The target was a cupin domain-containing protein from Streptomyces.

Target sequence: MPYLAQPDQQQTLEWLHGGLFTILLDSQATEGQLTIGRFDVPKDEAPPFHMHTREDEVFLLLKGEALVWVGDERHELSEGGIVYLPRNLPHSYRITSERADLLLMTTPGGIEEMFRHAGRDITTPRPEGFEITKERLTEAAALRGNVLLGPPR

Starting minibinder sequence: MNKVPEFIQERIKKILEKIKKLGSDSEKLKKVIEKLEKAEELDLEEVLYALQFFLLYVIDVAEENGGDEDYLEVAEDARKLIMEVAEEIMKNN

Here is the predicted structure of the unmutated complex.
Amino acid sequence: MPYLAQPDQQQTLEWLHGGLFTILLDSQATEGQLTIGRFDVPKDEAPPFHMHTREDEVFLLLKGEALVWVGDERHELSEGGIVYLPRNLPHSYRITSERADLLLMTTPGGIEEMFRHAGRDITTPRPEGFEITKERLTEAAALRGNVLLGPPR
Amino acid sequence: MNKVPEFIQERIKKILEKIKKLGSDSEKLKKVIEKLEKAEELDLEEVLYALQFFLLYVIDVAEENGGDEDYLEVAEDARKLIMEVAEEIMKNN
Repeated sequence: MPYLAQPDQQQTLEWLHGGLFTILLDSQATEGQLTIGRFDVPKDEAPPFHMHTREDEVFLLLKGEALVWVGDERHELSEGGIVYLPRNLPHSYRITSERADLLLMTTPGGIEEMFRHAGRDITTPRPEGFEITKERLTEAAALRGNVLLGPPR
Repeated sequence: MNKVPEFIQERIKKILEKIKKLGSDSEKLKKVIEKLEKAEELDLEEVLYALQFFLLYVIDVAEENGGDEDYLEVAEDARKLIMEVAEEIMKNN
């Protein structure tokens, strides 16, 4: 089935470090074939060192600058840059610009389950002291077979 | 059924022996150690899950002790074991 969603029809979640994650293309709409999301995140936003066991991942940096670790190798990613991360490959990133805008794409889809579990829908009342704890993130990652391998780099 | 291979059980025992010698006041770490002591009763996915919490808590303890190298060594051992367990799970799928 074709799918169309204008910005006001898209779900945005509060994420790590005060960042935002917007689900642009829900895996349900693609029968599990593809998920697309978009990060709007501040300087020093960084996930734990991790790997995906169920999906291959692509980042496209629309605006900003970042460091990307692929295994033991550190790389600089500049505006317009793209990185492909096949499954079972440990990686992480860290935003080095004041803000960044990056596109996350995965095949197959389904990673949004992790984000929905750990994040907070911005259209709902924010609980006092809301925080995505390390434990909550680990629990959410496990839903999709994401394996956490250490703290942010 | 993803039974835990003997070599993984032995690696878990060695890691737990190291952390027990170092000691810790962390109740979260103590609870996950107790679960891992019973790894024979767990499947590979449950071990993987528990090891990730173990890693998180050992790193917390290392930080509380000024980045103590002995705790960081245990964390590295756990990370390597996590990778091996994840690989074993993929072989069975």

Binding was never measured; all structures and outcomes described here are computational predictions.

The first design, R79Y+A86K, was judged a heavy loser in predicted binding against the starting sequence, which remained the incumbent. In binder helix 4, Arg79 had rested against target Leu149, while Ala86 had grazed target Met51. A long, charged lysine may have been hard to accommodate beside that methionine, but the variant could not be placed reliably, so the cause was uncertain.

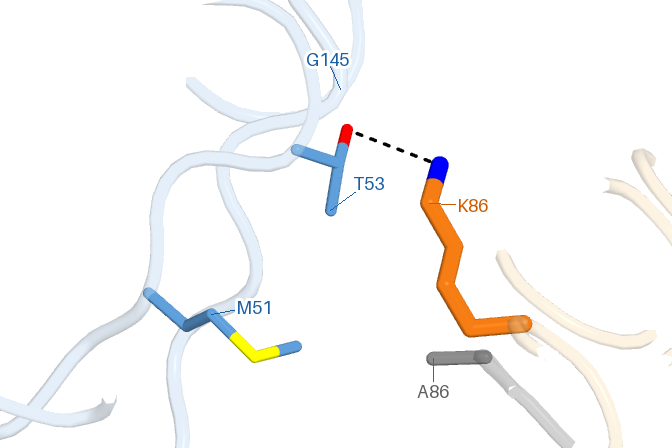
A86K is shown with target Met51, Thr53 and Gly145, with the old side chain in gray, the new one in orange and target residues in blue. These views use one predicted model apiece and draw its polar contacts as dashes; the text counts only contacts that most of the models share.

What F53I+R79H did was sharply reduce predicted binding. Binder Ile53, in helix 3, retained the phenylalanine's contacts with target Glu135 and Thr138, and His79 met target Phe49 and Leu149, hydrogen bonding to the latter's backbone. Other contacts appeared nearby, but binder Lys28 lost its salt bridge to target Glu135, and packing against target Ala142 and Pro90 disappeared. These losses may have outweighed the gains.

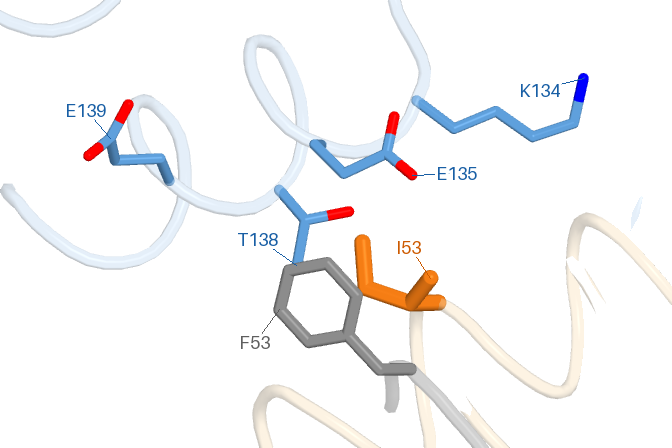
F53I is shown with target Lys134, Glu135, Thr138 and Glu139.

Following L55I+M90L, the binder was predicted to bind less tightly than the incumbent. Leu55 in binder helix 3 had packed against target Leu149, and Met90 in helix 4 against the target loop residue Asn88. Both replacements only brushed these partners, suggesting that altered branching or shorter reach loosened the fit. Binder Tyr57 also lost its hydrogen bond to target Glu135.

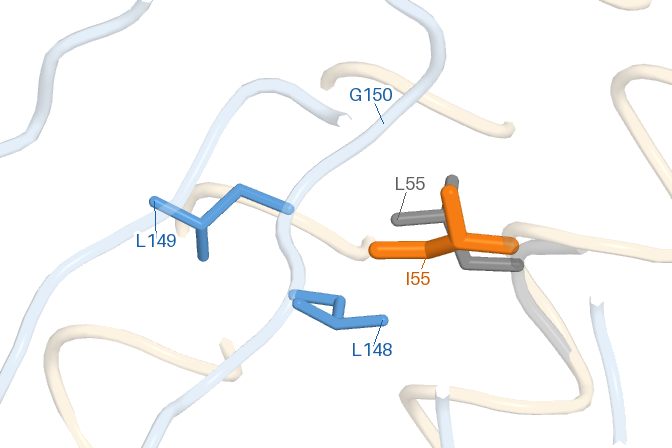
L55I is shown with target Leu148, Leu149 and Gly150.

L56K+I59K counted as a major loss for modelled binding. In binder helix 3, Leu56 had lain against target Lys134 and Ile59 against target Pro151. No dependable arrangement emerged for the variant, but replacing nonpolar packing with positive charges near a target lysine was plausibly unfavorable.

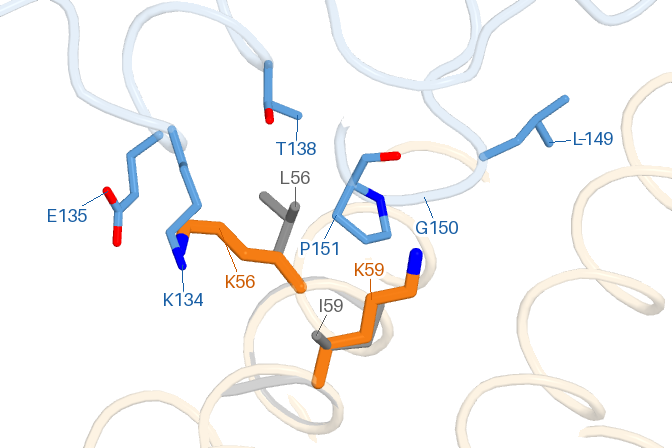
L56K+I59K is laid onto the earlier design's pose, beside target Lys134, Glu135, Thr138, Leu149, Gly150 and Pro151.

The effect of K28E+Q52T was to lower predicted binding greatly. Charge reversal in binder helix 2 removed the Lys28 salt bridge to target Glu135. In helix 3, Gln52 had packed against target Val147 and hydrogen bonded to the backbone of target Leu148, whereas Thr52 met target Thr138, probably being too short to reach the strand. Either loss could have driven the result.

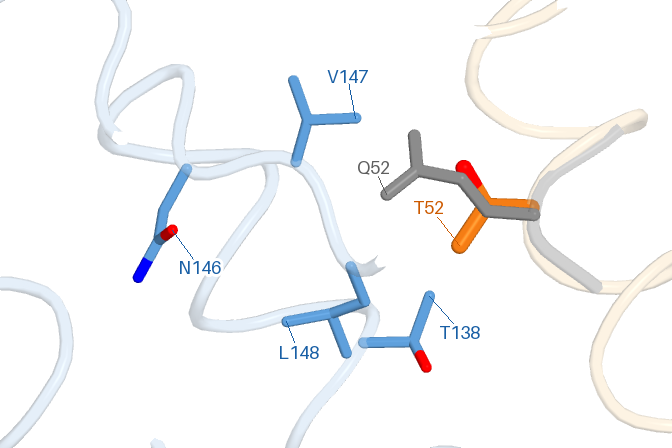
Q52T is shown with target Thr138, Asn146, Val147 and Leu148.

After Q52I+I82V, the binder was expected to hold the target far less tightly. Its position on the target was unresolved, leaving only chemical inference. Isoleucine could not reproduce the side-chain hydrogen bond from binder Gln52 to target Leu148, and the smaller Val82 in binder helix 4 may have covered target Leu149 less well than Ile82 had.

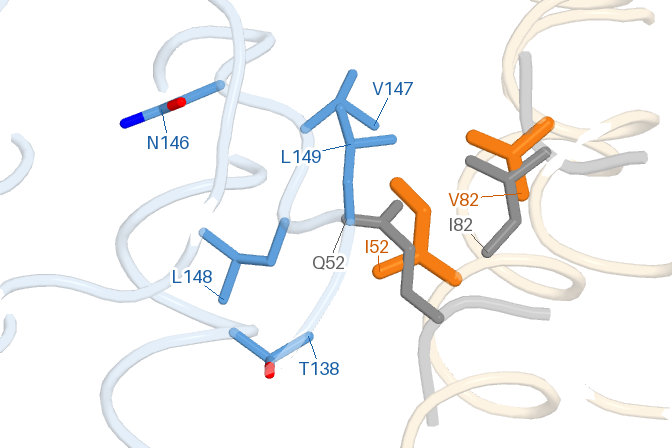
Q52I+I82V is shown with target Thr138 and Asn146 through Leu149.

E45R+Y49L was judged roughly neutral for predicted binding and was not retained. Neither glutamate nor arginine at binder position 45 engaged the target consistently. One turn along helix 3, Tyr49 had contacted target Glu139 and Ala142, whereas Leu49 leaned on target Thr138. Binder Phe53 picked up target Glu139 and binder Met90 reached target Thr53, perhaps compensating for the missing ring.

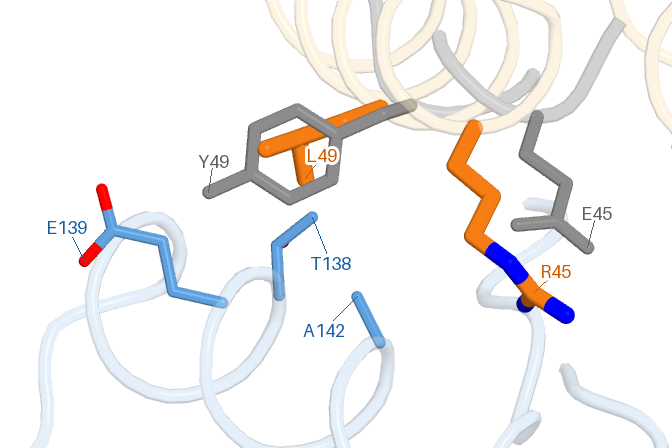
E45R+Y49L is shown with target Thr138, Glu139 and Ala142.

What D60N+A86G did was weaken computed binding severely. Asp60 in binder helix 3 had formed a salt bridge with target Lys134, which the uncharged Asn60 scarcely reached. Binder Gly86 gave up the alanine's slight contact with target Met51 and may also have destabilized helix 4, as glycine often does in helices. Packing between binder Ile59 and target Pro151 was lost as well.

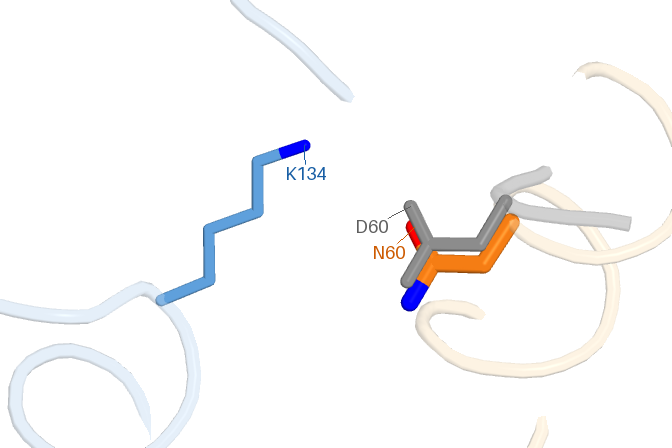
D60N is shown with target Lys134.

Following L56K+M83L, predicted binding was much weaker than the incumbent's. Met83 in binder helix 4 had spanned target Met51, Pro90 and Leu149, a nonpolar patch that may suit a flexible methionine better than leucine. Binder Lys56 again risked repulsion from target Lys134. Without a trustworthy model of the complex, neither explanation could be checked.

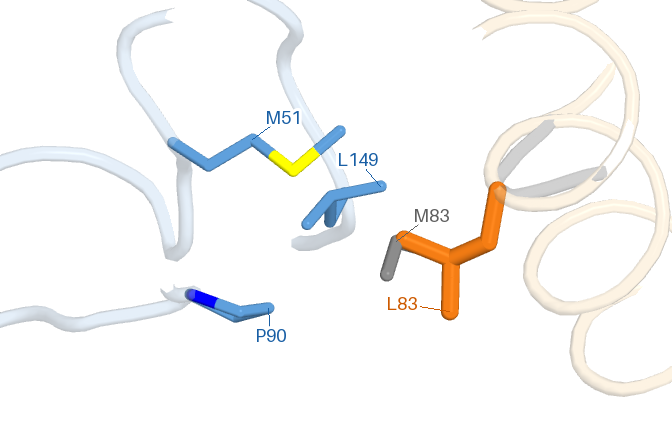
M83L is laid onto the earlier design's pose, beside target Met51, Pro90 and Leu149.

Y49K+F53W was a loser in predicted binding. Binder Lys49 gave up the tyrosine's contact with target Ala142 but formed a salt bridge with target Glu139. Binder Trp53 kept the phenylalanine's partners, reached target Glu139 and hydrogen bonded to target Thr138. Further packing appeared elsewhere, so the contacts did not explain the decline.

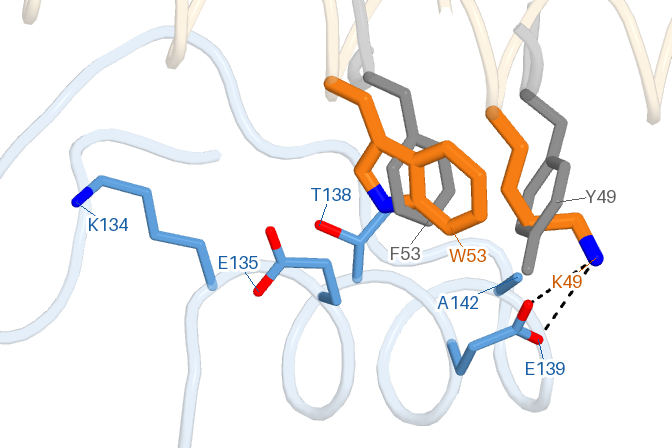
Y49K+F53W is shown with target Lys134, Glu135, Thr138, Glu139 and Ala142.

The effect of A86T+M90Q was to boost predicted binding, and this design became the incumbent. Binder Thr86 settled against target Met51, which alanine had only skimmed, while binder Gln90 replaced methionine's packing against target Asn88 with a hydrogen bond. A modestly larger side chain plausibly filled a gap, and an amide offered the asparagine a polar partner. The contributions of the two helix 4 substitutions were not separated.

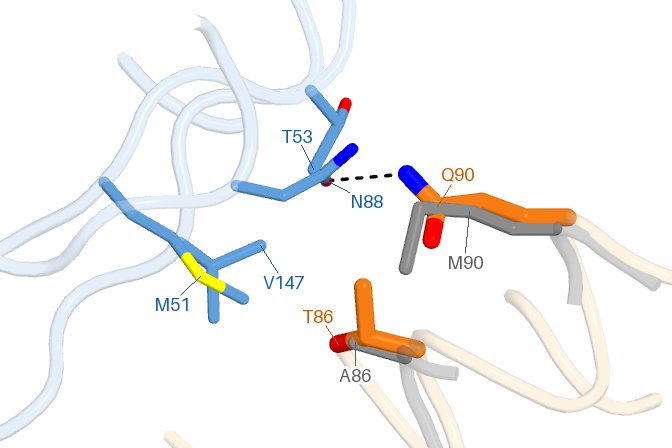
A86T+M90Q is shown with target Met51, Thr53, Asn88 and Val147.

With Y49L+I59H added, the binder was predicted to bind more tightly and became the new incumbent. Binder Ile59 had by then made only glancing contact with target Gly150 and Pro151; His59 packed against the proline, a common partner for aromatic rings. Binder Leu49 lightly touched target Thr138 and Ala142, while Phe53 took over the tyrosine's contact with target Glu139. The earlier neutral result for E45R+Y49L pointed toward His59 as a contributor, without isolating it.

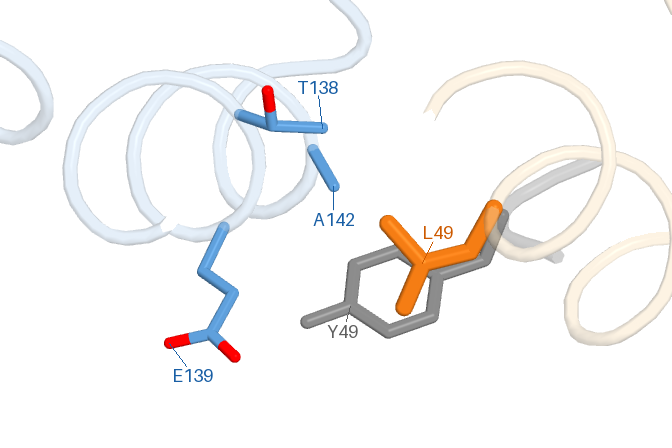
Y49L is shown with target Thr138, Glu139 and Ala142.

F53L+Q90I counted as about neutral for modelled binding, and the incumbent stood. Binder Leu53 held target Glu135 and Thr138 but not Glu139, and binder Ile90 traded the hydrogen bond to target Asn88 for packing against target Thr53. Added contacts from helix 3 to target Thr138 and Gly150 may have offset the losses. Neither the aromatic ring nor that hydrogen bond appeared indispensable.

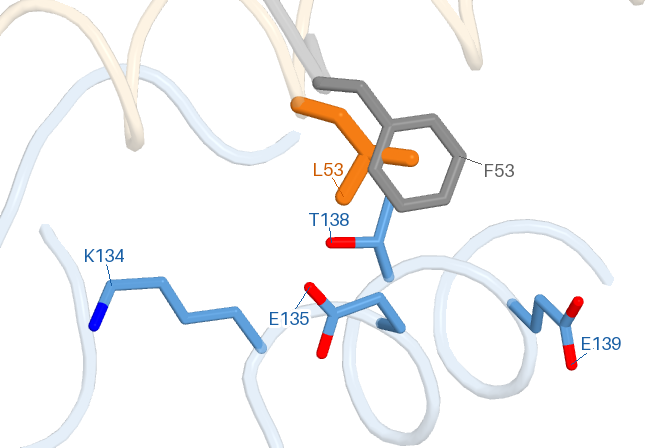
F53L is shown with target Lys134, Glu135, Thr138 and Glu139.

What N2I+E73K did was leave predicted binding essentially as it was, and neither substitution was kept. Binder positions 2, in a loop, and 73, in helix 4, had no persistent target contact before or after, which probably explained their tolerance. Binder Leu56 lost its packing against target Lys134 without evident cost.

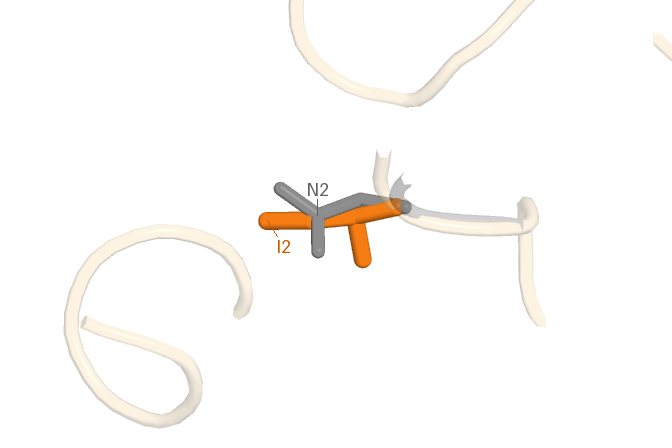
N2I is shown with no target residue near enough to be drawn.

Following L48N+Q52Y, the binder was expected to bind far less tightly. Binder Leu48 and Gln52, both in helix 3, had packed against target Val147. Asn48 merely grazed target Ala142, while Tyr52 spread across target Thr138, Ala141, Ala142, Asn146 and Val147 without the backbone hydrogen bond to Leu148. The binder shifted, separating its Leu55 and Ile82 from target Leu149 and its His59 from target Pro151. The bulky ring, the loss of nonpolar Leu48, or both may have displaced it.

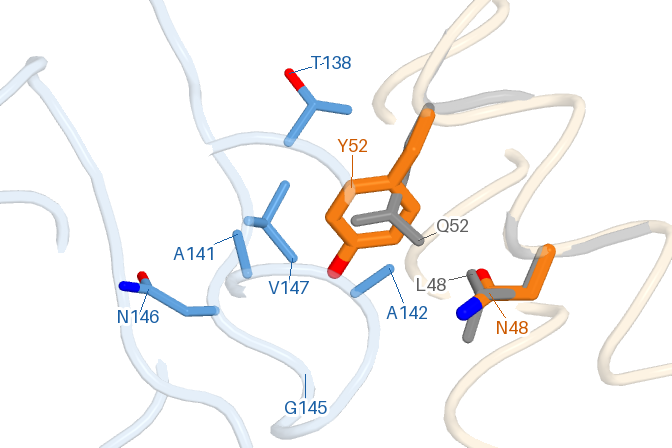
L48N+Q52Y is shown with the old binder laid onto the new pose, beside target Thr138, Ala141, Ala142, Gly145, Asn146 and Val147.

The best design overall carried Y49L+I59H+A86T+M90Q. It was predicted to bind far better than the starting sequence, through a confidently modelled interface.

Final sequence: MNKVPEFIQERIKKILEKIKKLGSDSEKLKKVIEKLEKAEELDLEEVLLALQFFLLYVHDVAEENGGDEDYLEVAEDARKLIMEVTEEIQKNN

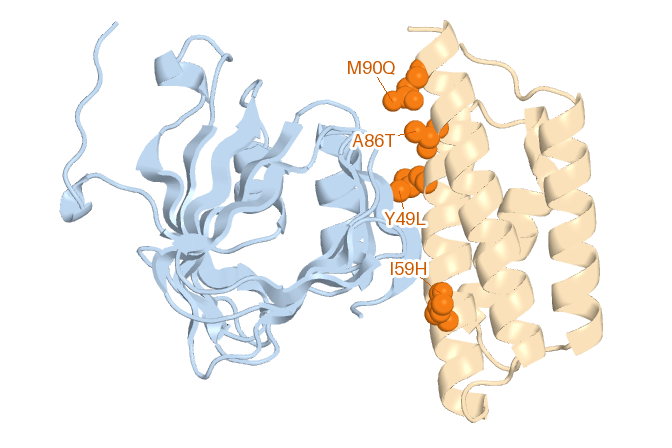
The whole final complex is shown with the target in pale blue, the binder in pale orange and side chains that differ from the start as orange spheres.

The predictions favored a binder that covered the target strand around Val147 and Leu149 with nonpolar Leu48, Leu55, Ile82 and Met83 and the long Arg79 side chain, while its Gln52 hydrogen bonded to the backbone of target Leu148. Along the target helix, they favored complementary charges, pairing binder Lys28 with target Glu135 and binder Asp60 with target Lys134, supported by binder Phe53, Leu56 and Tyr57. Gains accompanied binder threonine at 86 against target Met51, glutamine at 90 beside target Asn88 and histidine at 59 against target Pro151. Binder positions 49 and 53 accepted leucine, and position 90 accepted isoleucine.

Disfavored designs included those that replaced binder Gln52, removed either salt bridge, put lysine at 56, or put lysine or glycine at 86, although each of these changes came with a second substitution. Extra contacts alone did not ensure better predicted binding.